The binder in this case covered a surface of the E3 ubiquitin-protein ligase TRIM38-like, from Laurasiatheria, that spans the N-terminal strand of the modelled chain, the short helix after it, and a neighboring sheet. The binder, a 63-residue minibinder, met this surface mainly through its first helix and third strand. All structures and effects described here came from computational prediction, and none was confirmed by experiment.

Target sequence: SELYFDVRQLLRGYQVNVTLDPETAHRELILSEDQRHVTKGRPQRDVHNSPRRFTAYPCVLGHEGFASGRHYFEVYVGEGIQWDLGVCMENVQKDTRMKLNPQSGFWAISLSNNGSYTALTYPPIPLPMREKPLLVGVFLDYEAGAVSFYNMTTASHIFTFPRASFSRKLRPYFRVYPSSPLSLPPPDE

Starting binder sequence: MKEEELSKELKDAIIDVILKAQEEIQESDGDEDVEFYYKLPDHRVIVRIDRKGGELSIQLIKI

Predicted complex (target, then binder):
Amino acid sequence: SELYFDVRQLLRGYQVNVTLDPETAHRELILSEDQRHVTKGRPQRDVHNSPRRFTAYPCVLGHEGFASGRHYFEVYVGEGIQWDLGVCMENVQKDTRMKLNPQSGFWAISLSNNGSYTALTYPPIPLPMREKPLLVGVFLDYEAGAVSFYNMTTASHIFTFPRASFSRKLRPYFRVYPSSPLSLPPPDE
Amino acid sequence: MKEEELSKELKDAIIDVILKAQEEIQESDGDEDVEFYYKLPDHRVIVRIDRKGGELSIQLIKI
Repeated sequence: SELYFDVRQLLRGYQVNVTLDPETAHRELILSEDQRHVTKGRPQRDVHNSPRRFTAYPCVLGHEGFASGRHYFEVYVGEGIQWDLGVCMENVQKDTRMKLNPQSGFWAISLSNNGSYTALTYPPIPLPMREKPLLVGVFLDYEAGAVSFYNMTTASHIFTFPRASFSRKLRPYFRVYPSSPLSLPPPDE
Repeated sequence: MKEEELSKELKDAIIDVILKAQEEIQESDGDEDVEFYYKLPDHRVIVRIDRKGGELSIQLIKI
């Protein structure tokens, strides 16, 4: 017997339920009550100080931390024109303006407001994108040191970072820009 | 058999195959579509990659 399928069903077999961690969120980010939607807006005046909060770039982390195994999560980017998303080490610096690449503990891809997609390697690599993604999949194989990205609109591979040797817990990572909200859909059951 | 009912071991093996295929494609310069053929204990796996669009499809044949 034969079975044909595409990569989406396979990846979703490793899906974890990711929500946004308000303790890490830059003060300009507005999170929904269910912690699944984020926009950039006016600074929140009564956000308490947290040593885990981003203060330089408008970033936020997912609650979930990964120290082993295979994990997959999806980010709905919709019609947004600018964003960064991926994973980062739990202990990254959050208070300085530095390059966000694997040397500083980040594995992410980016859409710039000029319409170009980039893998945030060192140096950054342009990513050809035949079809604009509305939903981006992020796959982590911790032991293999692999972070991979997929266009879930078309069931296509976007990019896989060179293999890394992870030594710390990794967390989902998002950088949010004006007029470009991001959402974390719940896993289907 | 449906995709959602694949054993964990089979899913893990298919992921290993996909990661290897993607690494090989990413390191090469061609833009032709490619097929990778892999043999697992109870299955033959064919990974097809549309090189221009990156679309991935899997054919799983029980043997």

In the starting model, the binder's third strand paired its backbone with target S1, L3, F5, A155 and H157. Its helix laid I14 and I15 against target L10, while D12 and D16 formed salt bridges with target R70. Each variant was built on the best design so far and compared with it. Below, residues belong to the binder unless marked as the target's.

## Variant 1: K52Q and G54E

K52Q with G54E was disfavored by the calculation, and neither was kept. In the loop before the third strand, Q52 retained the lysine's packing against target R130 and added a backbone hydrogen bond to it. E54, in the strand, preserved the glycine's backbone bond to target H157. The contacts do not explain the decline, though glycine can adopt conformations that are costly for other residues.

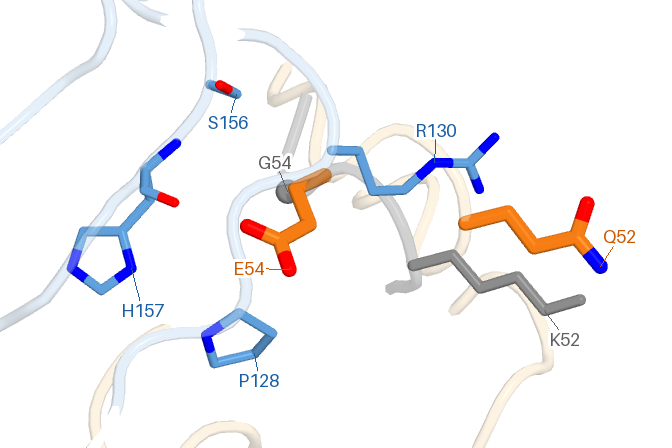
G54E and K52Q near target P128, R130, S156 and H157, with old side chains gray, new ones orange and target residues blue. Dashes in these pictures mark polar contacts in a single prediction; a bond that most other predictions lack is treated as absent in the text.

## Variant 2: I14A and S57A

Combining I14A and S57A was expected to hurt binding, so both were dropped. In the helix, A14 still touched target L10, as isoleucine had, while strand position 57 remained marginal to the interface. A smaller nonpolar surface against L10 is a plausible cause, but the mutations were not tested separately.

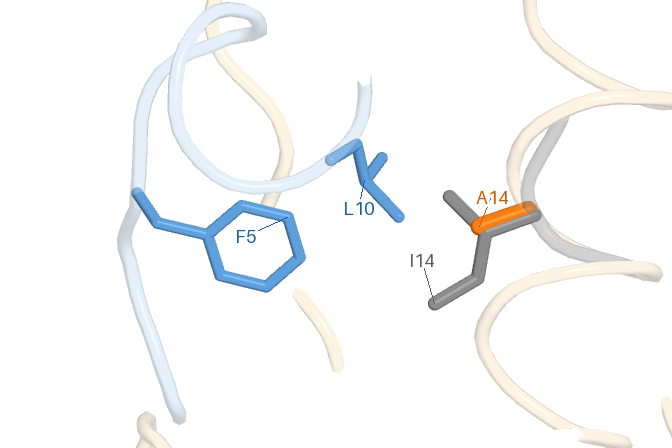
I14A beside target F5 and L10.

## Variant 3: I61Y

With I61Y, predicted binding was essentially unchanged, and isoleucine stayed. Both side chains lay against target E2 near the end of the third strand, and in the variant Q59 also packed there. An aromatic ring apparently offered little extra beside this charged residue.

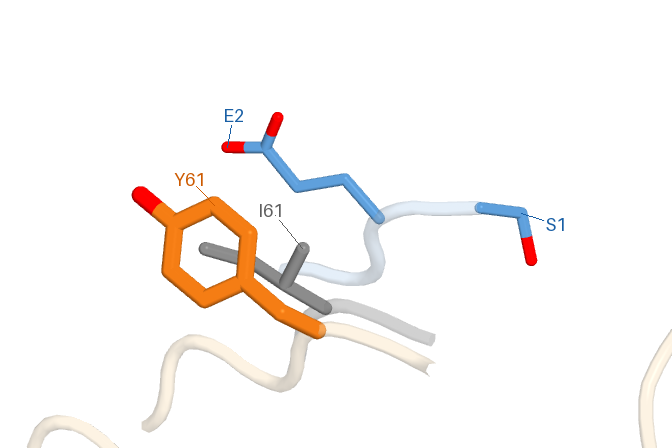
I61Y beside target S1 and E2.

## Variant 4: K2Y and Q59I

K2Y with Q59I was computed to be about neutral and was not adopted. Where the N-terminal lysine had no stable contact, Y2 reached target L3 and F5, although M1 lost its contact with target L3. In the strand, I59 still packed against target Y4 but lacked the glutamine's hydrogen bonds to target E2 and Y4. Gains and losses may have cancelled.

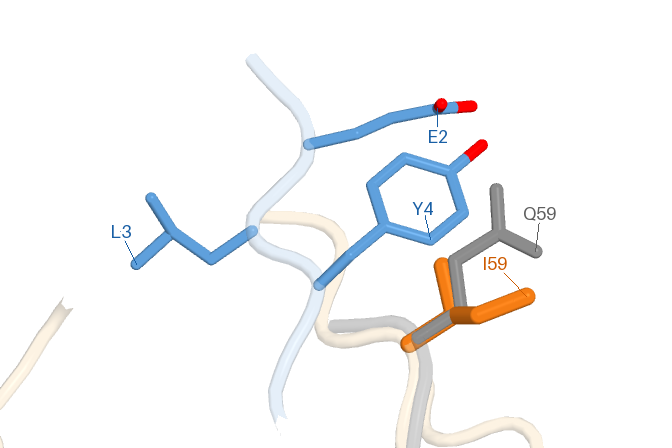
Q59I beside target E2, L3 and Y4.

## Variant 5: L60Y and K62F

The variant carrying L60Y and K62F was inferior by the score and was set aside. Both strand positions kept their backbone bonds, and F62 gained contact with target L3. However, Y60 lost the leucine's packing against target L3 and F5. Further along, L56 lost its backbone bond to target A155, and I58 its contact with target D6. The larger rings may have disturbed how the strand sat, though neither can be blamed individually.

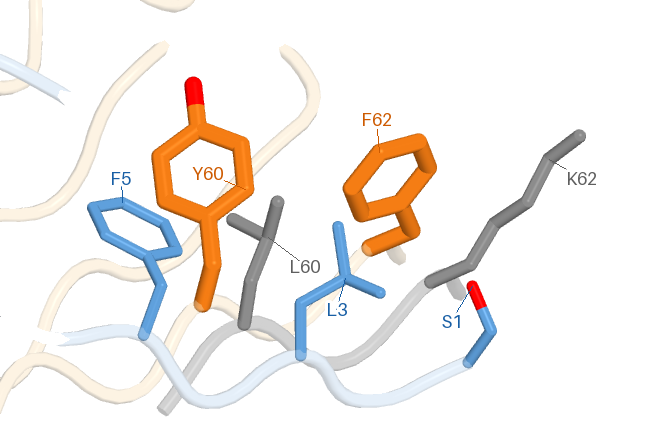
L60Y and K62F near target S1, L3 and F5.

## Variant 6: E55T

E55T improved predicted binding and became part of the best design so far. The glutamate had only grazed target T154, A155 and S156, whereas threonine formed a hydrogen bond to the backbone of target T154. G54 lost its backbone bond to target H157, yet the balance was favorable. Threonine probably suited the site because it favors strand geometry and holds a hydroxyl close to the main chain.

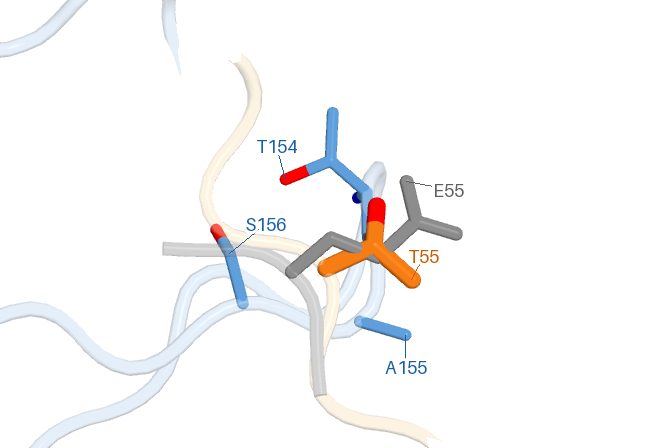
E55T beside target T154, A155 and S156.

## Variant 7: K52S

K52S made no appreciable difference to the calculation, so lysine remained. Both residues bonded to target R130 through the loop's backbone, an interaction that needs no particular side chain. L60 also picked up contact with target F5, without evident benefit.

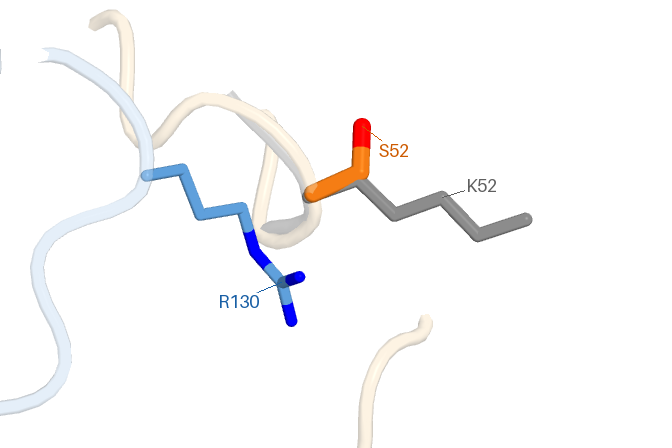
K52S beside target R130.

## Variant 8: L6I

Predicted binding stayed about level with L6I, which was not retained. Leucine in this N-terminal loop rested on target F5, and isoleucine touched both target L3 and F5. The two isomers appeared to serve this nonpolar patch equally well.

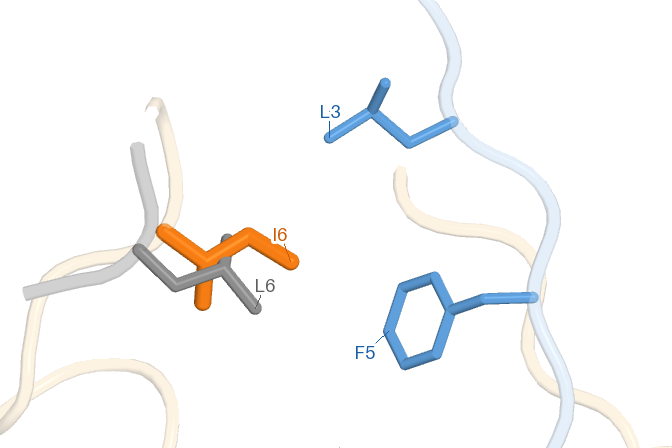
L6I beside target L3 and F5.

## Variant 9: K11R and R51E

Together, K11R and R51E were neither favored nor disfavored, and neither was carried forward. In the helix, R11 kept the lysine's contacts, added hydrogen bonds to the backbone of target Q9 and L10, and packed against target G13 and Y14. In the loop, E51 made a backbone bond to target R130, which arginine had only brushed. Q22 traded packing on target Y150 for a bond to target T160. New hydrogen bonds need not pay, since they often just replace bonds to water.

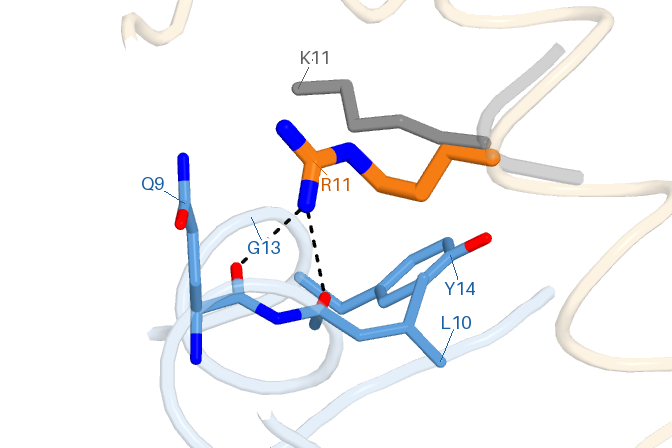
K11R beside target Q9, L10, G13 and Y14.

## Variant 10: L56W

L56W reduced predicted binding and was discarded. Leucine had packed against target V7 while pairing its backbone with target V7 and A155. Tryptophan extended the packing to target S156 and H157, but the backbone bond to V7 disappeared. Helix contacts shifted too: L19 met target D141, and Q22 gave up packing on target Y150 while bonding to target S148 and T160. The bulky indole probably compromised strand pairing.

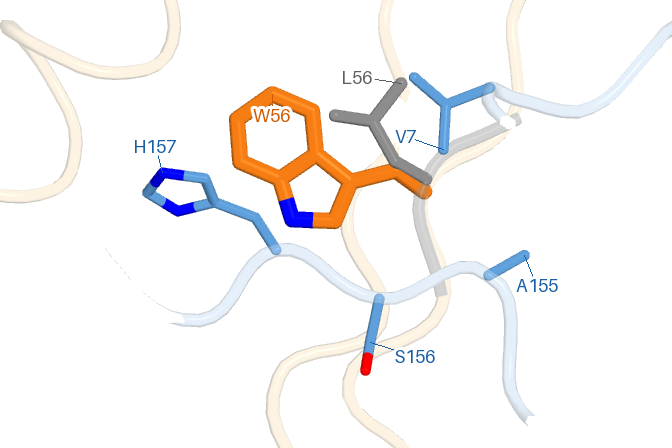
L56W among target V7, A155, S156 and H157.

## Variant 11: L19M

The calculation favored L19M, and it joined E55T in the best design so far. This helix position faced the target's sheet, where leucine lightly touched F139, D141, S148 and R163. Methionine made similarly faint contacts with target A146, S148, Y150, T160 and R163. These do not account for the gain, although a flexible side chain may fit this surface more easily.

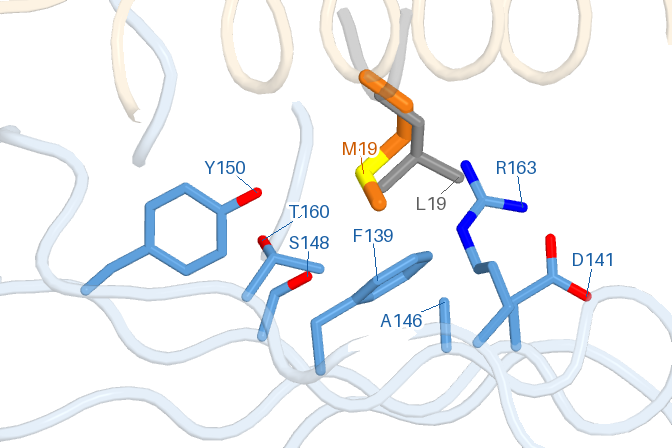
L19M near target F139, D141, A146, S148, Y150, T160 and R163.

## Variant 12: I14P

I14P was computed to be strongly unfavorable and was rejected. Isoleucine had packed against target L10, but with proline the binder could no longer be placed reliably on the target. Proline lacks the amide hydrogen needed for helical hydrogen bonding, so it probably distorted the helix as well as shrinking the side chain.

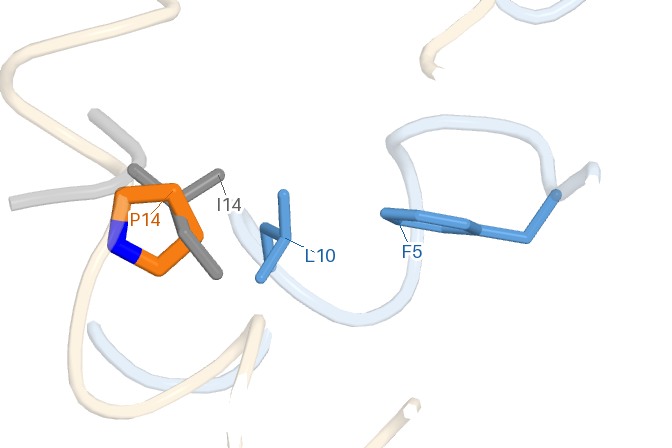
I14P with target F5 and L10.

## Variant 13: E3L and I15M

E3L with I15M was superior by the score, and both were carried forward. The N-terminal glutamate had scarcely reached target Q9, whereas leucine packed against target L3, F5, Q9 and L10. In the helix, M15 kept the isoleucine's contacts with target L10, Y14, R70 and F139 and added target L11. M1 settled against target S1, E2 and L3, while K11 and D12 lost backbone bonds to target Y14. Broader nonpolar coverage probably drove the gain, but the credit cannot be divided between the mutations.

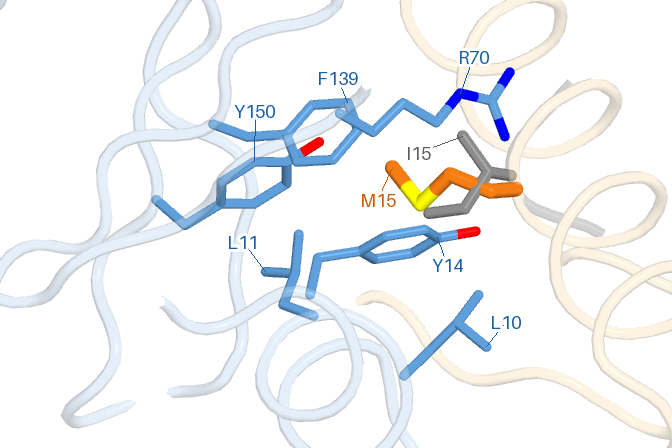
I15M among target L10, L11, Y14, R70, F139 and Y150.

## Variant 14: L60H

Predicted binding was greatly reduced by L60H, so leucine was retained. Leucine had both packed against target L3 and paired with its backbone. Histidine did neither and only skimmed target S1 and E2. M1 lost its contacts, and D16 approached the like-charged target D141. L6 gained contact with target L3, and E23 with target T160. As with tyrosine earlier, a ring bearing polar atoms seemed ill suited to this nonpolar site.

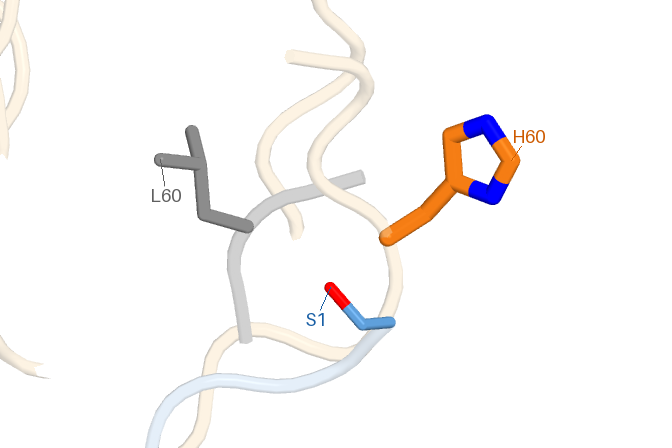
L60H near target S1, with the old binder laid onto the new pose.

## Variant 15: K52R

K52R left predicted binding about the same and was not kept. Lysine had only slight contact with target R130 in this design, and arginine made a backbone bond to it. Together with the serine result, this suggested that the side chain at position 52 mattered little.

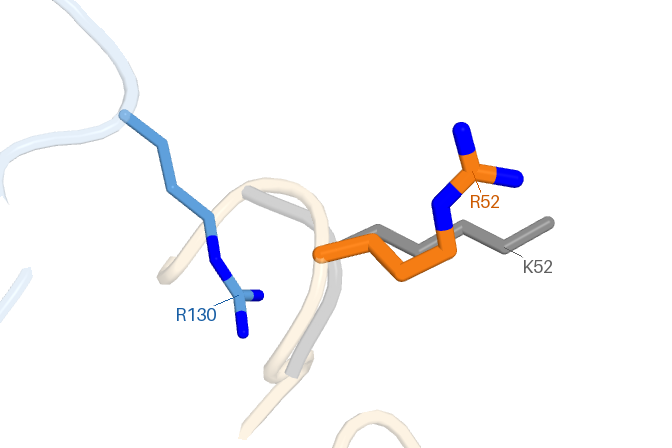
K52R beside target R130.

## The resulting design and the target's preferences

The best design overall came from variant 13 and carried E3L, I15M, L19M and E55T. It was far superior to the starting binder by the score, and its interface was predicted with confidence.

Final binder sequence: MKLEELSKELKDAIMDVIMKAQEEIQESDGDEDVEFYYKLPDHRVIVRIDRKGGTLSIQLIKI

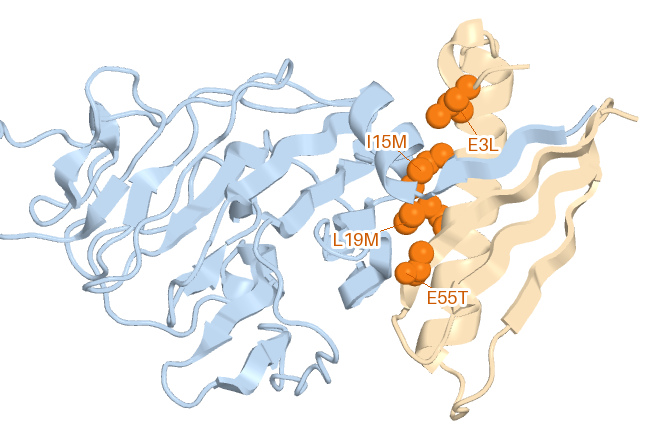
The final complex, with the target pale blue, the binder pale orange and side chains that differ from the start shown as orange spheres.

The predictions favor a binder strand that pairs with the target's N-terminal strand and with target A155, through positions 56, 58, 60 and 62. They prefer leucine at 56 and 60, facing target V7 and L3 respectively, and threonine at 55 to bond with the backbone of target T154.

They also favor nonpolar coverage of target L3, F5, L10, L11, Y14 and F139, supplied here by leucine at 3, isoleucine at 14 and methionine at 15 and 19. Polar contacts accompanied this packing: D12 and D16 with target R70, Q22 with target Y150, E23 with target R163, and Q26 with target T160. Those positions were never mutated, so their importance is untested.

Positions 6, 52 and 61 tolerated the substitutions tried. The calculations argue against proline at helix position 14, tryptophan at 56 and histidine at 60, and less conclusively against the paired mutations that placed alanine at 14, glutamate at 54 or tyrosine at 60.